Nanobody mutations at the interface with a Planctomycetia sulfurtransferase

The target is a rhodanese-related sulfurtransferase from Planctomycetia, or possibly one domain of it. The site consists of β-strands, carrying aromatic, small and charged side chains, and their neighboring loops. All structures and outcomes described here are computed predictions, not measurements.

Target sequence: MPDSLDRLQQWYQSHCNGQWEHSNGVSIETLDNPGWSLRIDLSGTEYSGRKLDRIDNGISSAKRTWTARWIENDQFCAAGGPSTLPSLIESFFEWADSQ

Starting nanobody: QVQLVESGGGLVQAGDSLRLSCAASGRSSRNYDLGWFRQALGKEREFVAVINESGPYRYYTDSVKGRFTISRDNAKNTVYLQMNSLKPEDTAVYYCARPFSFSSVGGPDAGFVHYWGQGTQVTVSS

This is the structural model for those sequences.
């Protein structure tokens, strides 16, 4: 099975059609918490209009493994501690597979 | 990298007005959602106000609604917080920030924030 980064790359590639990628995409940035943010545009995909209320794990702890995920503005959003980037990507597919 | 520089803090009397500015600079050719947070002595940093990238949507914490107004001037890459009818409980260090999202601003760790400014002190004496 491909790792989380390979899955995300394949997902992005499968949605590139000459139109979608000019207004949509994936962003990964750092947070001052510290941590990572992940944002995946769902507009124009099979997941457009889906809902996900925020789900937190470990937010109140000082550990490097906290995470949060939700959907807003037709984007899958996730944030997490410095050691969580693969987990954030996996959480998108965990959600997407359950749809 | 974006840098956020606050100005306009100071010592005022209860009932006075004060206007804070947050100048954003950096490599981006586009605006970001920007917001104000504050931290009173001995308390957690808390959300005050946020304005979206294009400027029509504004959101405020309940304790400042009707008294504070957030606005932006995208030509100057500057966001403002107009604070009217100031109260002693508004005393705090005010921070400008780029939040990850509107829904992240109320989180237990002062929201998920890409970067913070250095802060500017506002002191309201009774």
């Amino acid at each position: 099975m491909p790792d989380s980064l390979d899955r995300l790359q394949q997902w992005y590639q499968s949605h590139c059609n000459g139109q979608w990628e000019h207004s949509n995409g994936v962003s990964i940035e750092t947070l001052d918490n510290p941590g990572w943010s992940l944002r995946i545009d769902l507009s124009g995909t099979e997941y457009s209009g889906r809902k996900l209320d925020r789900i937190d794990n470990g937010i109140s702890s000082a550990k490097r493994t906290w995470t949060a995920r939700w959907i807003e503005n037709d984007q899958f959003c996730a944030a997490g501690g410095p050691s969580t980037l693969p987990s954030l990507i996996e959480s998108f597919f965990e959600w997407a597979d359950s749809q | 990298q974006v840098q956020l520089v606050e100005s306009g803090g100071g010592l005022v009397q209860a009932g006075d007005s004060l206007r804070l500015s947050c100048a954003a600079s950096g490599r981006s050719s586009r605006n970001y959602d920007l917001g104000w947070f504050r931290q009173a002595l001995g308390k957690e940093r808390e959300f005050v106000a946020v304005i979206n990238e294009s400027g029509p949507y504004r959101y405020y914490t309940d304790s400042v609604k009707g008294r504070f107004t957030i606005s932006r001037d995208n030509a100057k890459n500057t966001v403002y917080l107009q604070m009217n009818s100031l109260k002693p409980e508004d005393t705090a260090v005010y921070y400008c920030a780029r939040p990850f999202s509107f829904s992240s601003v109320g989180g237990p760790d002062a929201g998920f924030v890409h970067y913070w400014g250095q802060g500017t002190q506002v002191t309201v004496s009774s």

Residues are numbered sequentially along each chain, not by an antibody scheme. The nanobody initially binds mainly through CDR3, where Phe100 and Phe112 lie against the strands on a surface that includes the target's Trp70 and Ala79. Each round mutates the reference, the best design so far, and only mutations predicted to improve on it are kept.

Round 1 combines Asn31 to Arg in CDR1 with Ser103 to Phe and Gly111 to Arg in CDR3. The variant looks like a better binder in the prediction and becomes the reference. Position 31 has no steady contact before or after, and Phe103 gives up serine's hydrogen bonds to the target's Trp70 and Glu72. Arg111, however, reaches the target's Ile59, packing against it and hydrogen bonding to its backbone, which may account for the gain.

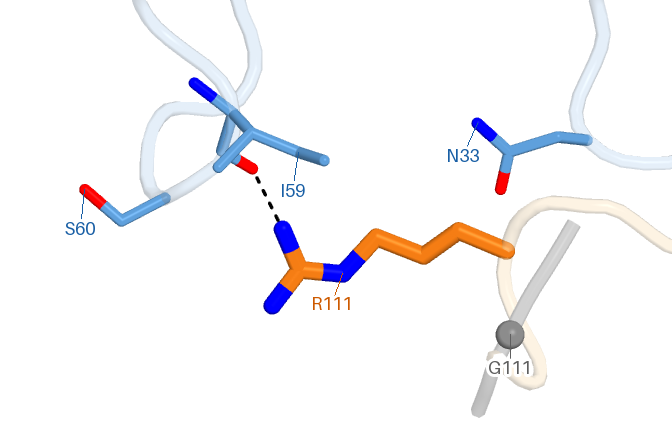
Gly111 to Arg near target Asn33, Ile59 and Ser60, with the old residue gray, the new one orange and the target blue. Dashes in these pictures mark polar contacts in a single prediction; the text goes by what most predictions agree on, which may be fewer bonds.

In round 2, the nanobody carrying Phe100 to Thr, Phe102 to Glu and Phe103 to Gln is predicted to underperform the reference badly. It has no reliable binding pose. Phe102 and Phe103 only graze the target, whereas Phe100 covers its Ser37, Arg39, Trp70 and Cys77 through Ala79. Threonine is probably too small to fill that space.

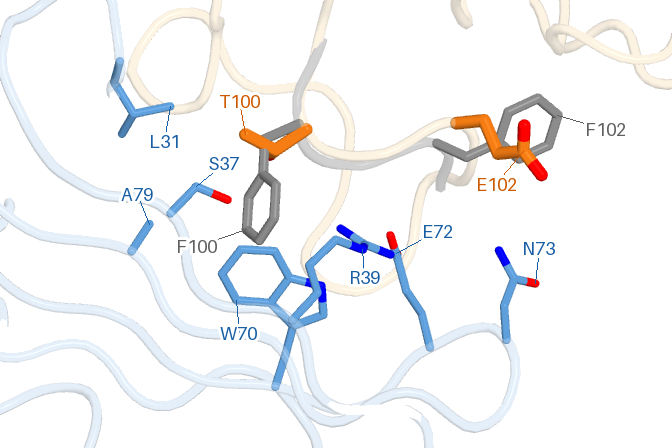
Phe100 to Thr and Phe102 to Glu, with target Arg39, Trp70, Glu72 and Ala79.

Introducing Phe102 to Asn, Arg111 to Lys and Val113 to Met in round 3 is expected to lower binding sharply. The pose becomes uncertain. Lysine keeps the charge but may not reproduce arginine's hold on the target's Ile59. Val113 bonds to the target's Asp32 through its backbone, so any cost of methionine is less obvious.

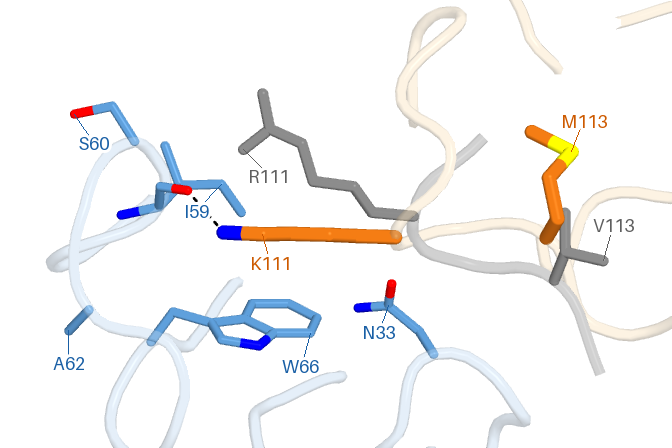
Arg111 to Lys and Val113 to Met, with target Asn33, Ile59 and Trp66.

Relative to the reference, round 4's Arg30 to Asn in CDR1, Phe102 to Arg and Tyr115 to Asn give a predicted binder of about equal strength, and are not kept. Position 30 loses a faint contact with the target's Glu29, while 102 and 115 stay marginal. Arg102 forms no salt bridge with the nearby target Glu72.

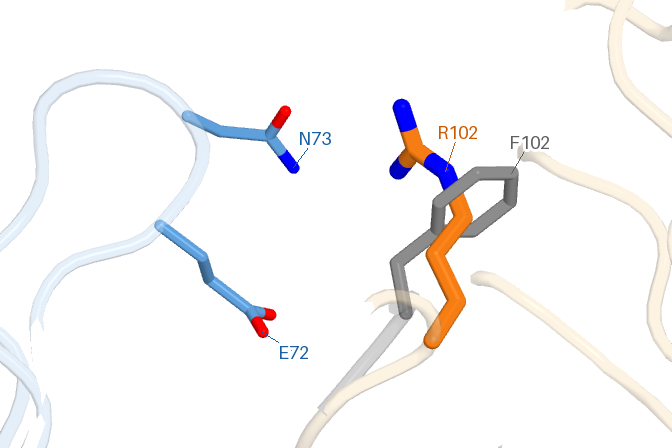
Phe102 to Arg beside target Glu72 and Asn73.

The round 5 variant, Phe103 to Arg with His114 to Arg, looks like a far worse binder in the model. No convincing complex emerges. His114 normally rests on the target's Glu29 and Leu31 and hydrogen bonds to the Thr30 backbone, a fit that a long, flexible arginine may be unable to match.

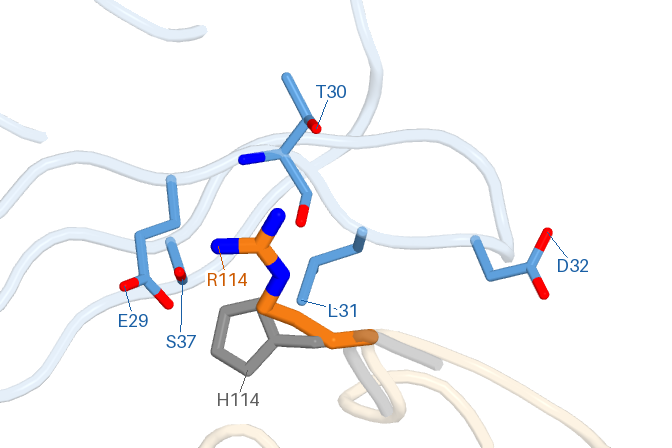
His114 to Arg near target Glu29, Thr30 and Leu31.

With Phe112 to Tyr and His114 to Asn, the round 6 design is predicted to underperform the reference. Tyr112 retains the target's Ile59, Trp66, Ala68, Trp70 and Ala79 but loses Arg54. Asn114 keeps the Thr30 bond and adds hydrogen bonds to the target's Ser37 and Asp32 backbone, yet no longer packs against Glu29 and Leu31. The added bonds apparently do not repay the lost packing.

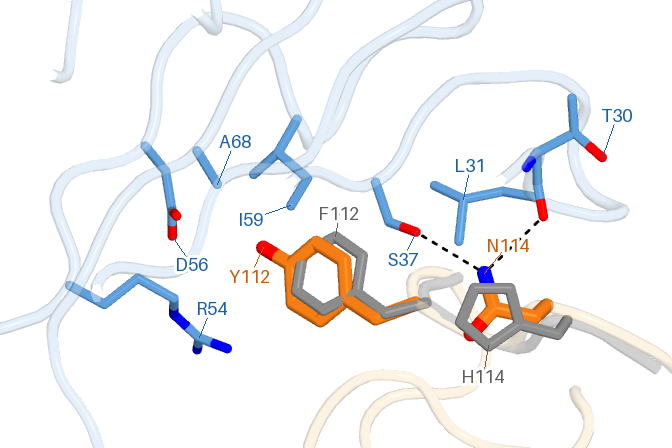
Phe112 to Tyr and His114 to Asn, with target Thr30, Leu31, Ser37, Arg54 and Ile59.

Round 7 introduces Phe102 to Asn, Asp109 to Tyr and Phe112 to Arg, which are expected to weaken binding greatly. The nanobody cannot be placed reliably. Tyrosine cannot replace Asp109's salt bridge to the target's Arg54, and Arg112 would bring a charge into a largely hydrophobic pocket. Either could be responsible.

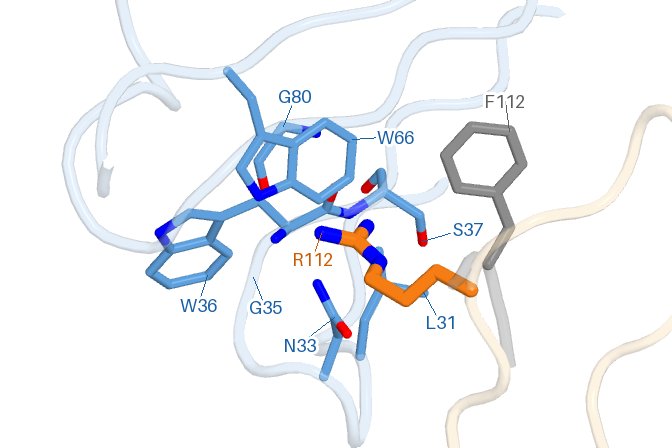
Phe112 to Arg, laid onto the earlier design's pose, with target Leu31, Ser37 and Trp66.

In round 8, Ser104 to Asn, Asp109 to Gln and Phe112 to Trp make a much poorer predicted binder than the reference. Again the pose is unresolved. Ser104 has little contact to lose, but neutral glutamine removes the charge pairing with the target's Arg54 while a larger ring enters the adjacent pocket.

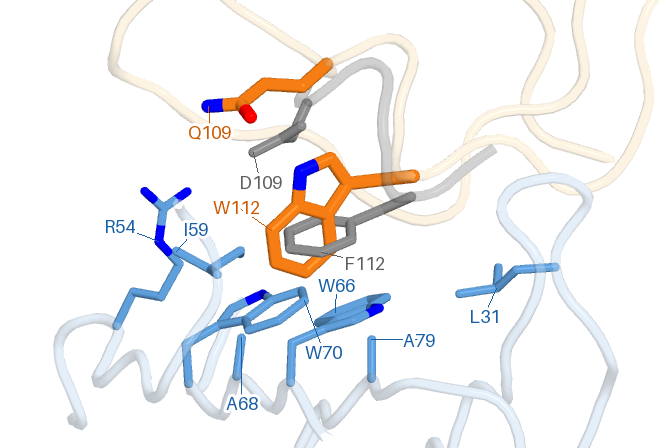
Phe112 to Trp and Asp109 to Gln, with target Arg54, Ile59, Trp66 and Trp70.

Round 9 pairs Phe100 to Ile with Ser101 to Gly, and the modelled variant looks far worse than the reference. It finds no dependable pose. Isoleucine is hydrophobic but lacks a flat ring to lay across the strands, and glycine removes Ser101's hydrogen bond to the target's Glu72. This round cannot separate the two.

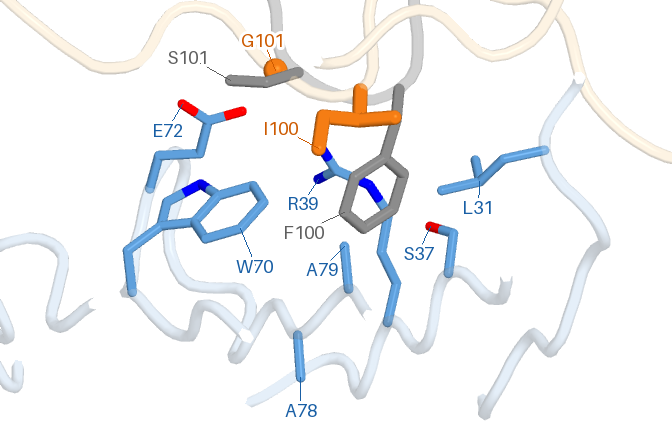
Phe100 to Ile and Ser101 to Gly, with target Arg39, Trp70 and Glu72.

The round 10 nanobody, carrying Arg111 to Leu and His114 to Gln, falls far short of the reference in predicted binding. Its placement is uncertain. Leucine has no side-chain donor for the backbone of the target's Ile59, and glutamine lacks the ring that His114 sets against the target's Glu29 and Leu31.

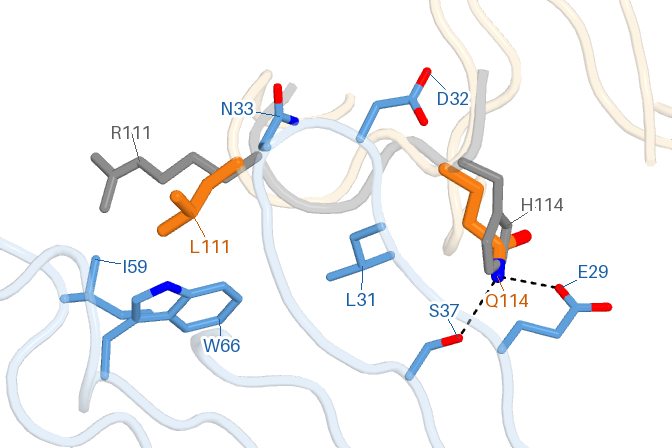
His114 to Gln and Arg111 to Leu, with target Glu29, Leu31 and Ile59.

Introducing Phe100 to Asp, Arg111 to Asp and Tyr115 to Phe in round 11 is expected to cut binding severely. No credible pose remains. Asp100 would put a small charged group where a ring covered the strands, and Asp111 cannot donate arginine's hydrogen bond. Both seem likelier causes than the peripheral change at 115.

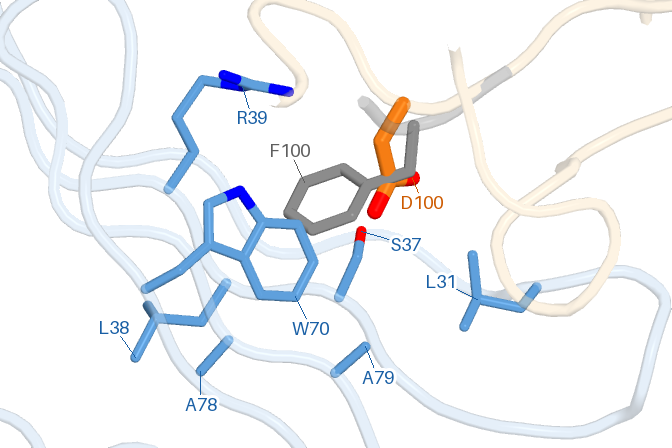
Phe100 to Asp, laid onto the earlier design's pose, with target Arg39, Trp70 and Ala79.

Compared with the reference, Phe100 to Pro and Arg111 to Leu make the round 12 design a far poorer predicted binder. The complex is poorly defined. Proline removes the aromatic surface and constrains a backbone that had hydrogen bonded to the target's Arg39, while leucine again forfeits the bond to Ile59.

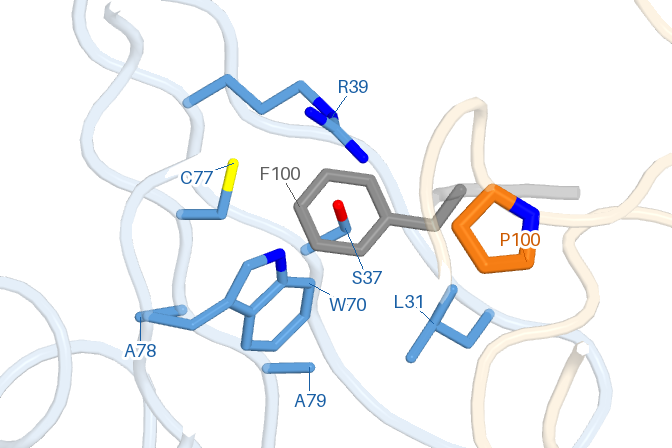
Phe100 to Pro, with target Ser37, Arg39, Trp70 and Ala79.

The round 13 variant, with Phe112 to Trp, Val113 to Trp and Tyr115 to Glu, looks much worse in the prediction. It has no trustworthy pose. Consecutive tryptophans may crowd the segment that pairs with the backbone of the target's Asp32, and Glu115 could place a like charge near that aspartate.

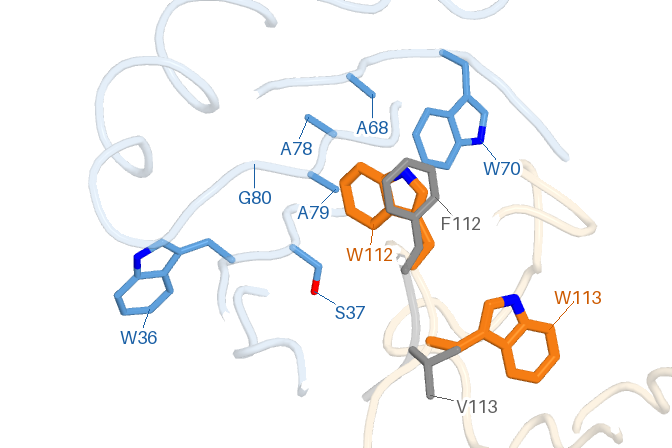
Phe112 to Trp and Val113 to Trp, laid onto the earlier design's pose, with target Ser37, Ala68, Trp70 and Ala79.

In round 14, the design carrying Ser101 to Gly and Arg111 to His is predicted to outperform the reference, and replaces it. His111 still packs against the target's Ile59, without the hydrogen bond. Ser101's bond to the target's Glu72 and Phe100's backbone bond to Arg39 also disappear, while Ser104 gains a backbone bond to Glu72. Glycine may let the loop settle differently, though the contacts do not clearly explain the gain. Its presence here points to Ile100 as the likelier problem in round 9.

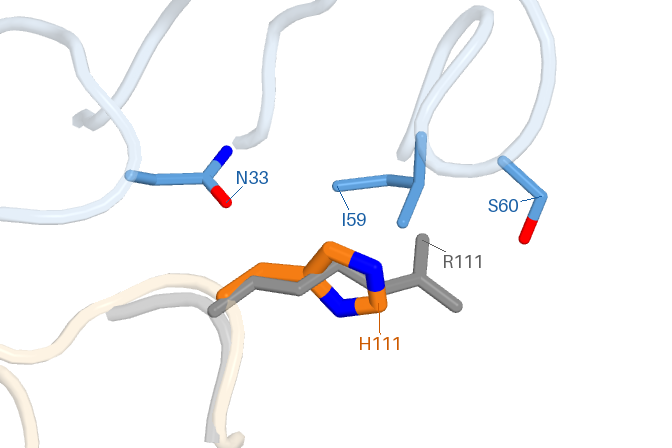
Arg111 to His near target Asn33, Ile59 and Ser60.

Round 15 introduces Phe100 to Leu and Phe102 to Leu, which are expected to reduce binding greatly. The pose cannot be established. Phe102 now contacts the target's Glu72 through its backbone, as leucine could too, so suspicion falls on the missing ring at 100.

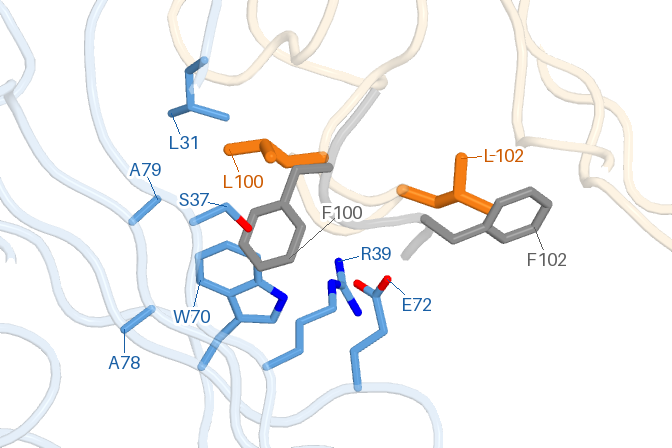
Phe100 to Leu and Phe102 to Leu, with target Arg39, Trp70, Glu72 and Ala79.

Relative to the reference, Phe112 to Trp and Tyr115 to Gln in round 16 give a poorer predicted binder. Trp112 keeps all of phenylalanine's partners and adds the target's Leu31, while position 115 still only brushes the target's Asp32. The contacts leave the decline unexplained, although the larger ring may fit less comfortably.

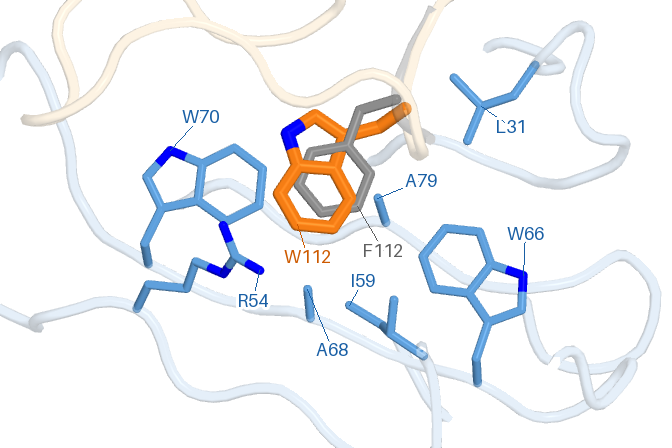
Phe112 to Trp, with target Leu31, Arg54, Ile59, Trp66 and Trp70.

The round 17 variant, Pro56 to Ser in CDR2 with His111 to Arg, looks like a better binder in the model and becomes the reference. Position 56 makes no steady contact either way. Arg111 restores the hydrogen bond to the backbone of the target's Ile59, which may outweigh its closeness to the like-charged target Arg54 and the loss of Ser104's bond to Glu72.

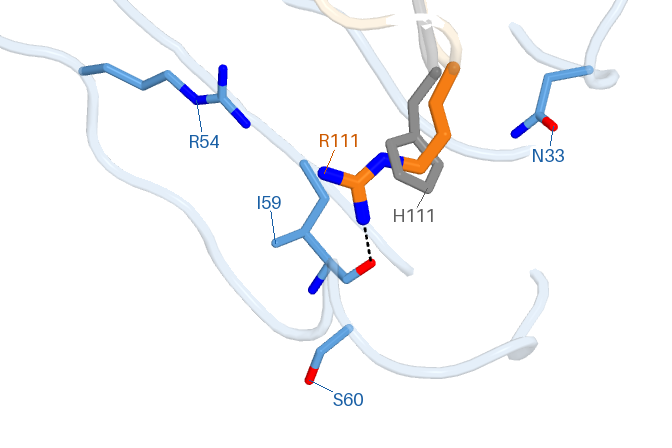
His111 to Arg near target Arg54, Ile59 and Ser60.

Carrying Phe100 to Ile and Gly101 to Leu, the round 18 design is predicted to underperform the reference by a wide margin. No reliable pose is found. Isoleucine again replaces the ring spanning the strands, and leucine adds bulk where glycine only skims the target's Trp70 and Glu72.

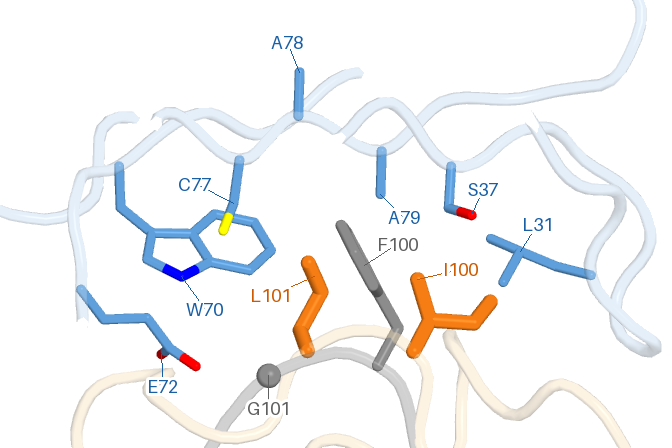
Phe100 to Ile and Gly101 to Leu, laid onto the earlier design's pose, with target Trp70, Glu72 and Ala79.

Introducing Arg30 to Ser, Val105 to Glu and Ala110 to Ile in round 19 is expected to raise binding, and all three are kept. None of the new residues touches the target steadily. Position 30 loses its slight contact with the target's Glu29, and Phe103 loses a backbone bond to Glu72, so the contacts offer no explanation.

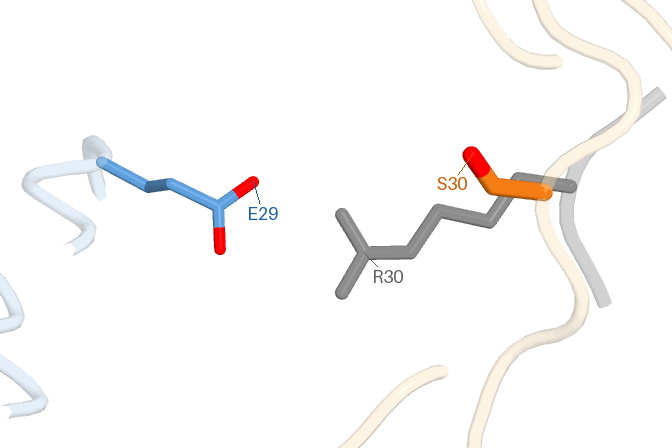
Arg30 to Ser near target Glu29.

The round 19 design is the best overall, with a confidently modelled interface and far better predicted binding than the start. It carries Arg30 to Ser, Asn31 to Arg, Pro56 to Ser, Ser101 to Gly, Ser103 to Phe, Val105 to Glu, Ala110 to Ile and Gly111 to Arg.

Final nanobody: QVQLVESGGGLVQAGDSLRLSCAASGRSSSRYDLGWFRQALGKEREFVAVINESGSYRYYTDSVKGRFTISRDNAKNTVYLQMNSLKPEDTAVYYCARPFGFFSEGGPDIRFVHYWGQGTQVTVSS

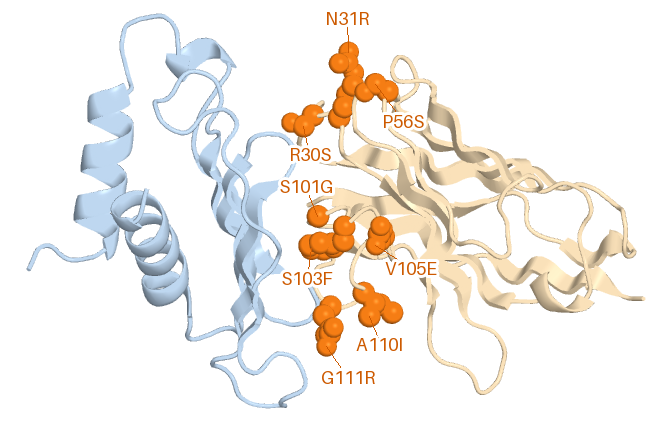
The final complex, with the target pale blue, the nanobody pale orange and side chains that differ from the start as orange spheres.

Because mutations always come in groups, preferences at single positions are inferences. The predictions favor phenylalanine at nanobody positions 100 and 112, the first across the strands and the second in the pocket lined by the target's Ile59, Trp66, Ala68, Trp70 and Ala79. They also favor His114 against the target's Glu29 and Leu31, and a residue at 111 that packs on Ile59, preferably arginine, though histidine is tolerated. Flexible Gly101 is favored too, along with Phe103, which ends up against the target's Arg54 and Trp70.

Around this core, the best design keeps salt bridges from Arg98 to the target's Glu29 and from Asp109 to Arg54, while the Val113 backbone and framework Trp116 engage the target's Asp32. Positions 30, 102 and 115 appear more permissive. The predictions argue against nonaromatic residues at 100, larger or charged residues at 112, removing the charge at 109, and trading His114's packing for extra hydrogen bonds.